Mutating a nanobody against a response regulator receiver protein

The target is a response regulator receiver protein from Caenispirillum.

Target sequence: MPSAAPSFPGLRVLLAEDNWSIALTMSTMLEDWGCTVVSVAADCASAEDLAATADADCAVLDIELLDGLCYSAAERAAARGMAVIFTSGYDTPPDLPPALRDTPWLVKPVAPAHLQRALQSLLETRNA

Starting nanobody, numbered sequentially along the chain: EVQLVESGGGLVRAGGSLRLSCAASLRRVELRNAVVGWFRQDPGKEREFVAAIRWSDGDTSYPDSVKGRFTISKDNARNAVYLQMNNLKPEDTAVYYCAVLARPPESGQIKHYWGQGTQVTVSS

Predicted structure:
């Protein structure tokens, strides 16, 4: 069957994920939806650097990376105008900074429909 | 420019085996940091992850639906990845796609490449 038009044509995504097979799977899913994954970070230091420098519209960030909890990357991304989504193995945010309390939170394993819905919601908010 | 060429698909009876190949025209330095995988798609459904291998160390990943039946491997000399599919079932019928996630050393951007797909049909 022919595929529908992409859900997020040209959406530039910064991905932070330290599990390489999850990074491949999520990158593939995002590209299939029309996104461009501009970079993938595997640790908090890299995620923070990329949040400060990448030309991305949104960031999908695993909060637990190789070197710790990655809230600072999220704060930097948000400060630059990126829409932020967290992924995590926790169903409740550990020590969530107040500035990030409204950030969407997807519990791993992330169902494709849940990520797609979260992206749609964030883009509708940004365009409003 | 990168090309991914899949081969090895075809018609096979349930319980049979097929070996898919994916040859990549990536340079060795690009493959060094690459992850290569196979995905499959039934008509009208989402693309499903099947197998992946990290080029640098050969570490592999599989979903439960194929674990123990499918094996991904690589050939450094040919810049190729193989998917050995054993004990095939009718539900394995799909178009199988090769995918590469790579970061060339001169670029900060990840590049994601897809093959054109190869049909696998498993008959009862």
């Amino acid at each position: 069957m022919p595929s529908a038009a992409p859900s997020f044509p040209g959406l530039r995504v910064l991905l932070a994920e330290d599990n390489w097979s999850i990074a491949l799977t999520m990158s593939t899913m995002l590209e299939d939806w029309g996104c461009t994954v501009v970079s993938v970070a595997a640790d908090c230091a890299s995620a923070e650097d990329l949040a400060a420098t990448a030309d991305a519209d949104c960031a999908v960030l695993d909060i637990e990376l190789l070197d710790g909890l990655c809230y600072s990357a999220a704060e930097r991304a948000a400060a630059r105008g990126m829409a932020v989504i967290f992924t995590s193995g926790y169903d409740t945010p550990p020590d969530l900074p107040p500035a990030l309390r409204d950030t969407p939170w997807l519990v791993k394993p992330v169902a494709p429909a849940h990520l797609q819905r979260a992206l749609q919601s964030l883009l509708e908010t940004r365009n409003a | 420019e990168v090309q991914l060429v899949e081969s090895g698909g075809g018609l096979v009876r349930a319980g049979g085996s097929l070996r898919l190949s994916c040859a990549a025209s990536l340079r060795r330095v690009e493959l060094r940091n690459a992850v290569v995988g196979w995905f499959r798609q039934d008509p009208g459904k989402e693309r499903e992850f099947v197998a992946a291998i990290r080029w640098s160390d050969g570490d592999t990943s599989y979903p439960d639906s194929v674990k123990g039946r499918f094996t991904i491997s690589k050939d450094n000399a040919r810049n190729a990845v193989y998917l050995q599919m054993n004990n095939l079932k009718p539900e394995d019928t799909a178009v199988y796609y090769c995918a590469v996630l790579a970061r060339p050393p001169e670029s900060g951007q990840i590049k994601h490449y897809w093959g054109q797909g190869t049909q696998v049909t498993v008959s009862s």

Every structure and outcome here is a computed prediction, with no binding measurements behind it.

What is your best estimate: does D59V+R103V strengthen, weaken or preserve binding relative to the parent, our best design so far and for now the starting nanobody?

Result: It weakens binding, by this estimate. In the parent, D59 of CDR2 lies against target W20 and hydrogen-bonds to it, while R103 of CDR3 bonds to the backbone of target V40. A valine side chain can make neither bond, which may explain the loss, but the mutant cannot be placed reliably on the target.

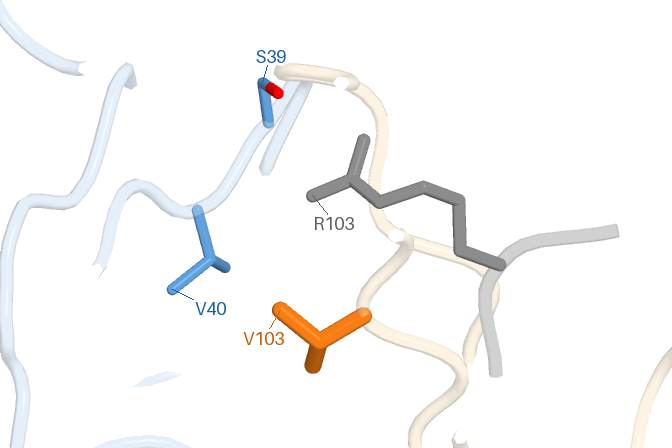
R103V near target S39 and V40, overlaid on the parent's pose, with the old side chain gray, the new one orange and target residues blue. Throughout, dashed lines are the polar contacts of just the one model drawn; the text counts only contacts that most of the models share.

How would you describe the impact of V35P+Q109D on binding?

Result: Negligible, the prediction suggests, so the parent stays. In CDR1, proline rests on target W20 and L24 as valine did, plausibly because both are compact and nonpolar. In CDR3, D109 sits more fully against target V38 than glutamine did, to no evident benefit.

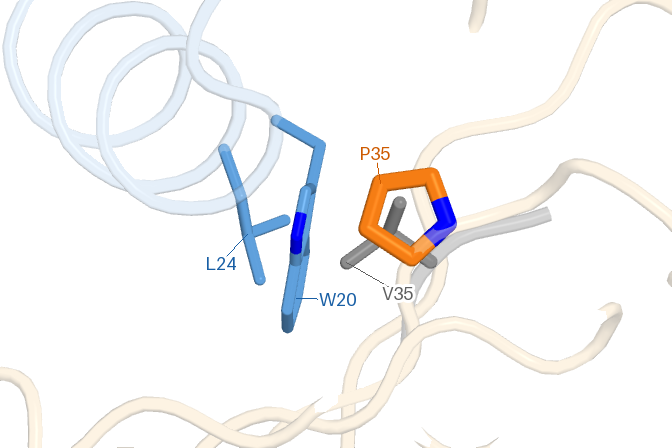
V35P beside target W20 and L24.

Does I110G sacrifice binding strength?

Result: No, predicted strength is preserved, though the mutation is not kept. This CDR3 position trades side-chain packing on target V40 for a hydrogen bond between their backbones. The binder's framework gains contacts with target T25 and D32, while hydrogen bonds to target W20 and S21 disappear, so gains and losses may cancel.

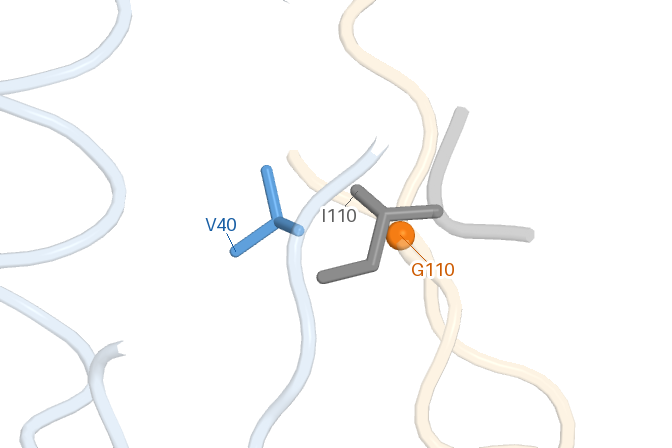
I110G beside target V40, with the parent overlaid on the mutant's pose.

Is Q109F harmful or helpful to the complex?

Result: Neither; it is modelled as roughly neutral and left behind. Glutamine only grazes target V38, whereas phenylalanine reaches target L50, and binder F49 settles against target T25. An added hydrophobic contact need not bring a gain.

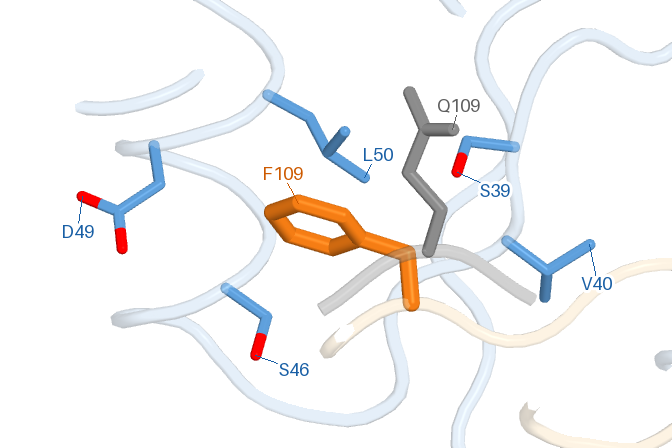
Q109F among target S39, V40, S46, D49 and L50, with the parent overlaid on the mutant's pose.

Is the nanobody a worse binder after G108P?

Result: No, it is predicted to bind better, and becomes the parent. Glycine brushes target V38 and S39, and proline only S39, so direct contact explains little. Proline restricts the backbone and may steady CDR3 in a useful shape. Elsewhere, binder F49 and H112 gain packing against target T25 and L24, respectively.

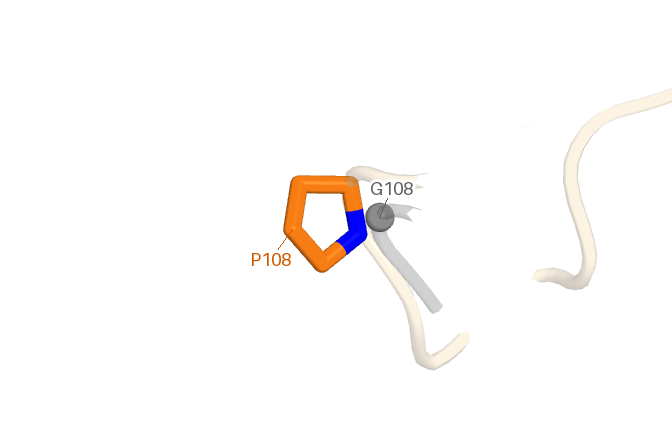
G108P, with no target residue near enough to be drawn.

Would you expect S61R+L101F to strengthen, weaken or preserve binding?

Result: Weaken it, by this estimate, so both are dropped. Binder S61 touches target W20 and hydrogen-bonds to target S21, while binder L101 lies on target A23 and L24. No dependable pose emerges for the mutant. Both replacements are larger, and either might crowd this target helix.

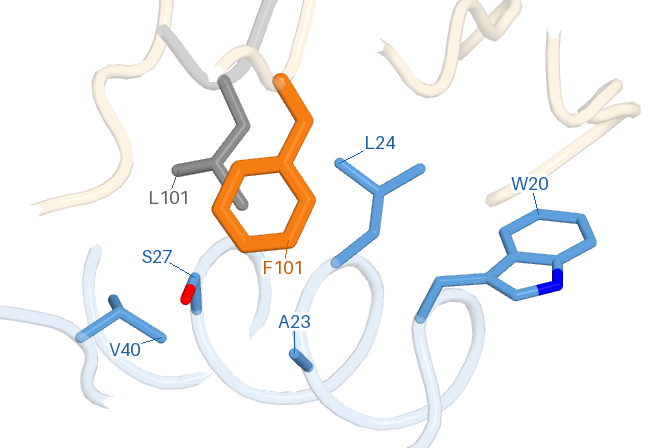
L101F with target W20, A23, L24, S27 and V40.

What impact would you expect from A52F?

Result: A strongly negative one, as computed, and the parent stands. The small A52 of CDR2 sits directly against target W20. The mutant's placement is uncertain, but a reasonable inference is that a phenyl ring cannot fit where a methyl group meets the tryptophan.

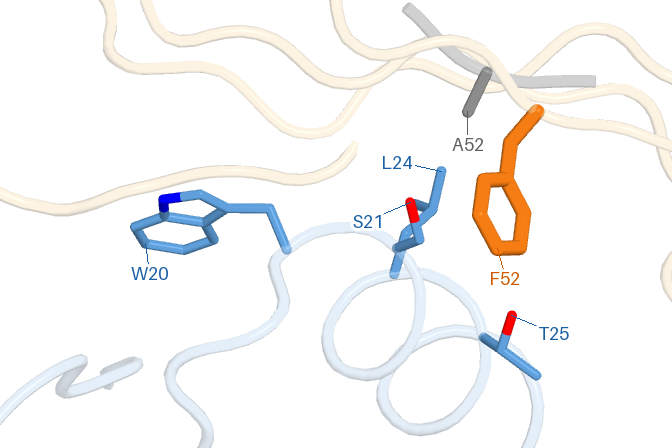
A52F with target W20, S21, L24 and T25.

Does V35A+H112L give up binding strength?

Result: No, predicted strength improves, and both mutations are carried forward. Binder A35 keeps valine's contacts with target W20 and L24 using less bulk. In CDR3, L112 still lies along target S27, T28 and E31, but lacks histidine's contact with target L24 and its hydrogen bonds to T28 and E31. Those bonds appear dispensable, although we cannot tell which mutation brings the gain.

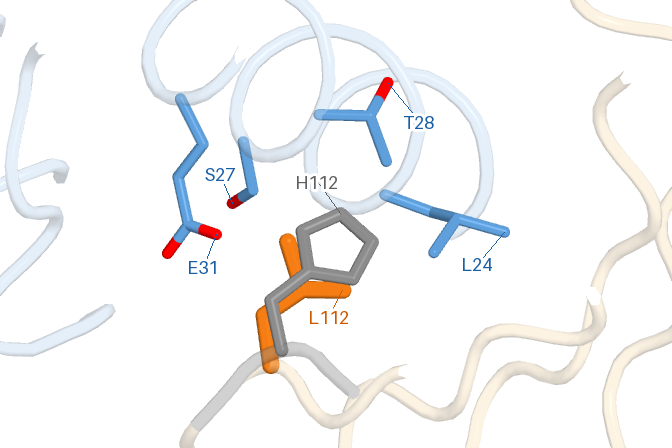
H112L with target L24, S27, T28 and E31.

Does D59E help or harm the complex?

Result: Neither, in the prediction, and D59 stays. The longer glutamate keeps the negative charge and the packing against target W20 but loses the hydrogen bond. That bond by itself therefore seems to matter little.

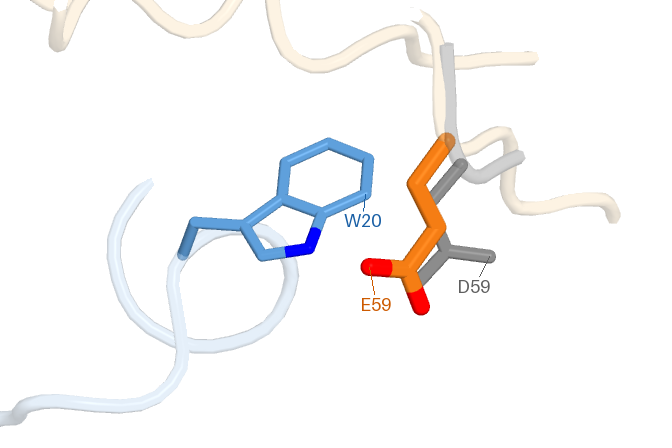
D59E beside target W20.

Does the P105T+K111L mutant bind worse than the parent?

Result: No, it is expected to bind better, and takes over as parent. Binder position 105 has no lasting target contact before or after, and L111 merely skims target V37 and V38, where lysine had no stable contact. Nearby, however, binder Q109 gains a hydrogen bond to the backbone of target V38, and the binder's I110 backbone gains one to target S39. Framework E46 also meets target D32, while binder L112 leaves target T28. The pair may work by reseating CDR3 along the target loop.

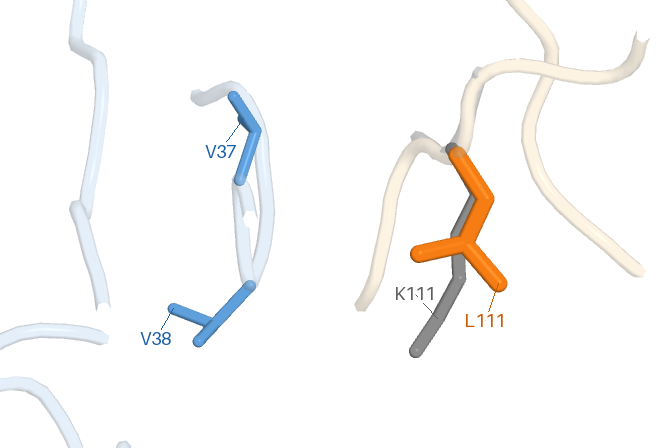
K111L beside target V37 and V38.

By your estimate, does D59Y+L111V strengthen, weaken or preserve binding?

Result: It greatly weakens predicted binding and is discarded. Tyrosine puts a bulky ring where aspartate bonded to target W20, and valine shortens the side chain near target V37 and V38. Either could disturb the fit, and there is no trustworthy pose to show how.

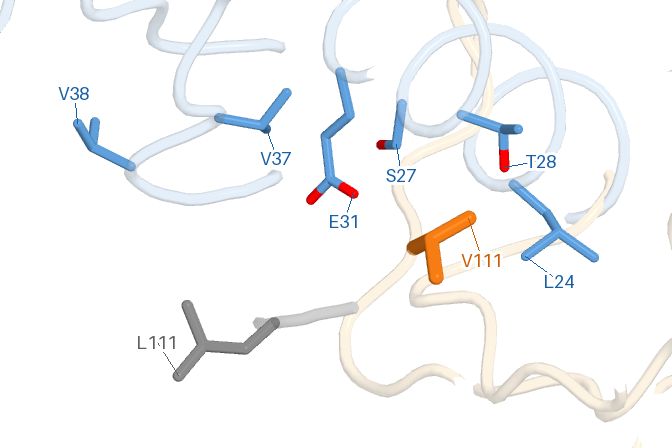
L111V overlaid on the parent's pose, with target L24, S27, T28, E31, V37 and V38.

How would you judge the effect of A99V+L111F?

Result: Very negative, by prediction, so neither is kept. In CDR3, position 99 loses its faint contact with target L24, and position 111 shifts from skimming target V37 and V38 to skimming target E31. Framework E46 and R47 lose contacts in the target's D32 and W33 patch. The larger side chains may displace the binder, and regained contacts with target S21 and T28 apparently cannot compensate.

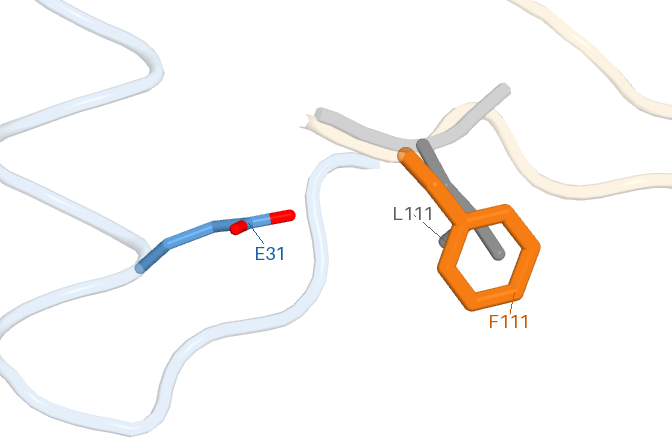
L111F near target E31, with the parent overlaid on the mutant's pose.

Does I53T cost any binding strength?

Result: No, computed strength holds about level, and the parent is unchanged. Isoleucine and threonine at this CDR2 position both make only glancing contact with target W20, which may be why a smaller, more polar residue is tolerated.

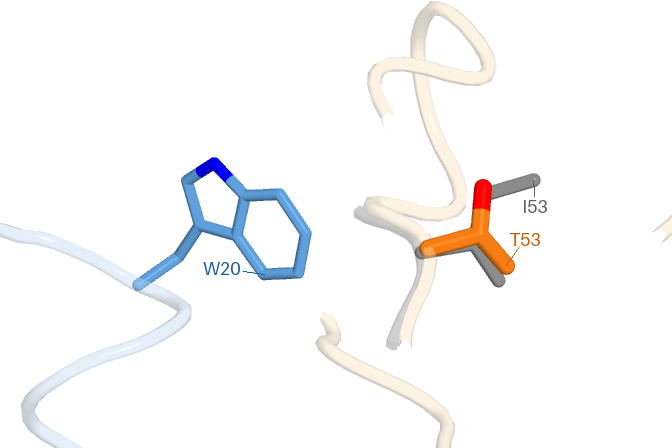
I53T near target W20.

Is E30D helpful or harmful to the complex?

Result: Harmful, as modelled, so E30 remains. Neither acidic residue at this CDR1 position holds a contact with the target, and the contacts do not explain the loss.

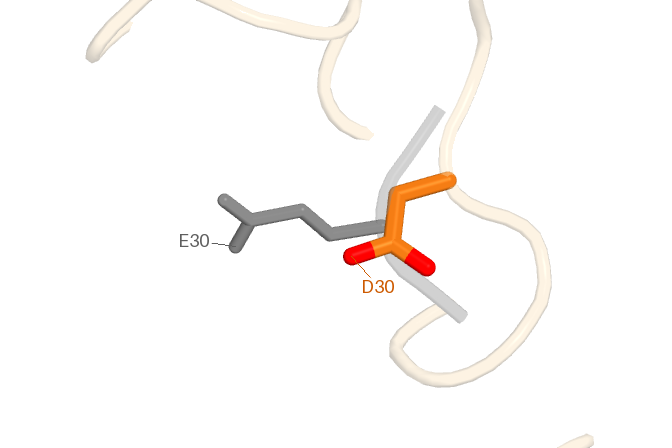
E30D, with no target residue close enough to show.

Is the nanobody a poorer binder with D59N+L111F?

Result: Yes, it is predicted to bind far worse, and the pair is dropped. Binder N59 still rests on target W20, without the charge or hydrogen bond, and binder F111 finds no stable contact. Binder Q109 and I110 lose their contacts with target S39, as does framework E46 with target D32. L111F has now appeared in two large losses, which casts suspicion on it without isolating it.

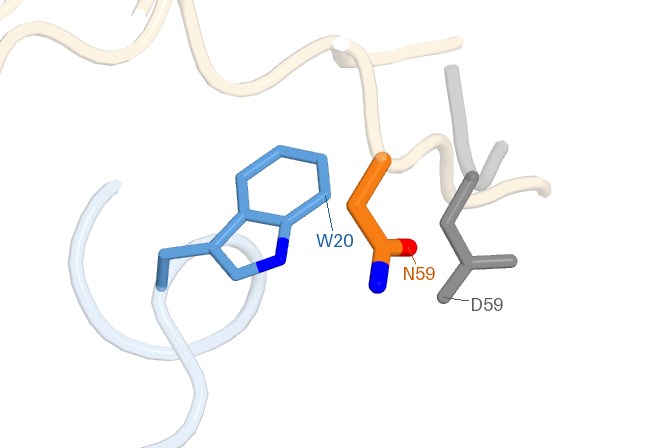
D59N beside target W20.

Would you estimate that A35L+D59L strengthens, weakens or preserves binding?

Result: It weakens binding sharply, by this estimate, and the parent stays. Binder A35 and D59 both press on target W20, and the mutant has no reliable placement. Leucine may be too large at the first position, too nonpolar at the second, or both.

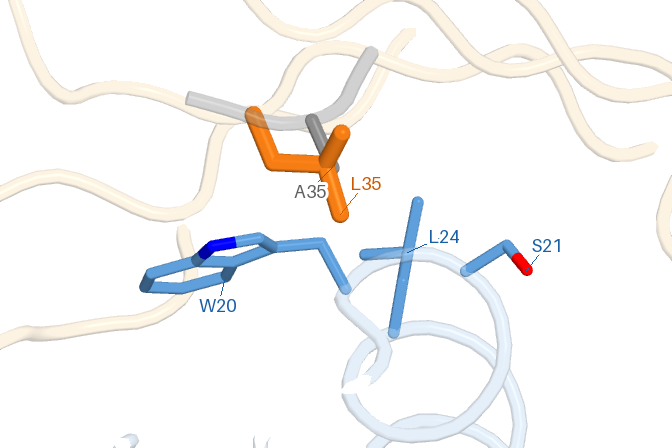
A35L with target W20, S21 and L24.

How would you describe the impact of I53T+P104L?

Result: Positive, according to the prediction, and both are kept. Binder position 53 still only grazes target W20, and position 104 has no lasting contact in either form. Elsewhere, framework R47 gains a salt bridge with target E31 and binder P108 meets target L50, while binder L112 loses its packing on E31. Since I53T alone was neutral in this same parent, P104L probably matters, alone or with T53, perhaps by letting CDR3 adjust.

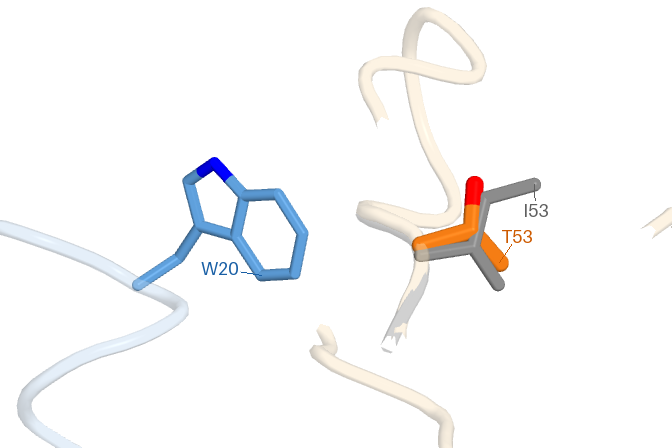
I53T beside target W20.

This mutant is the best design overall, with a confidently modelled interface and far better predicted binding than the start. It carries V35A+I53T+P104L+P105T+G108P+K111L+H112L.

Final sequence: EVQLVESGGGLVRAGGSLRLSCAASLRRVELRNAAVGWFRQDPGKEREFVAATRWSDGDTSYPDSVKGRFTISKDNARNAVYLQMNNLKPEDTAVYYCAVLARLTESPQILLYWGQGTQVTVSS

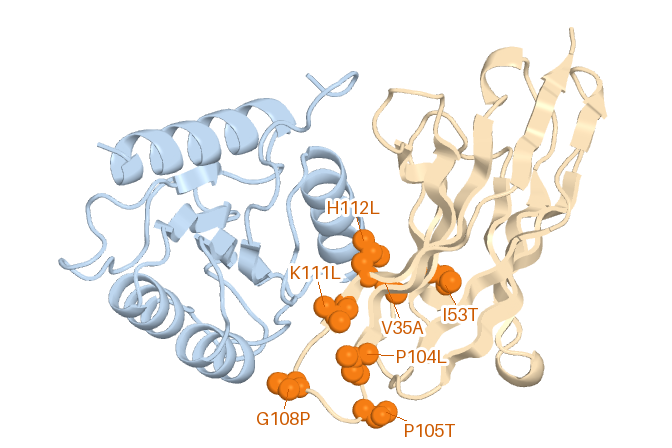
The whole final complex, with the target pale blue, the binder pale orange and side chains that differ from the start as orange spheres.

So what does this target want from a binder? Around target W20, the predictions favor small side chains at binder positions 35, 52 and 61, alongside R54 and an acidic residue at 59. Along the rest of that target helix, from A23 to T28, they favor a nonpolar face of binder F39, F49, L101, L112 and W114. Toward its acidic end, binder R47 supplies a positive charge for target E31 and D32, and binder E46 hydrogen-bonds to target W33.

At the target loop from V38 to V40, the predictions favor hydrogen bonds involving the backbone, made by binder Q109 and I110, with proline at 108. Binder L104, T105 and L111 each arrive in an improved pair while making little or no contact, which suggests that the shape of CDR3 matters too.

The clearest thing to avoid is bulk at binder position 52. The predictions also disfavor E30D and, on the weaker evidence of paired mutations, larger residues at 35, 61, 99 and 101, uncharged residues at 59, valine at 103, and valine or phenylalanine at 111.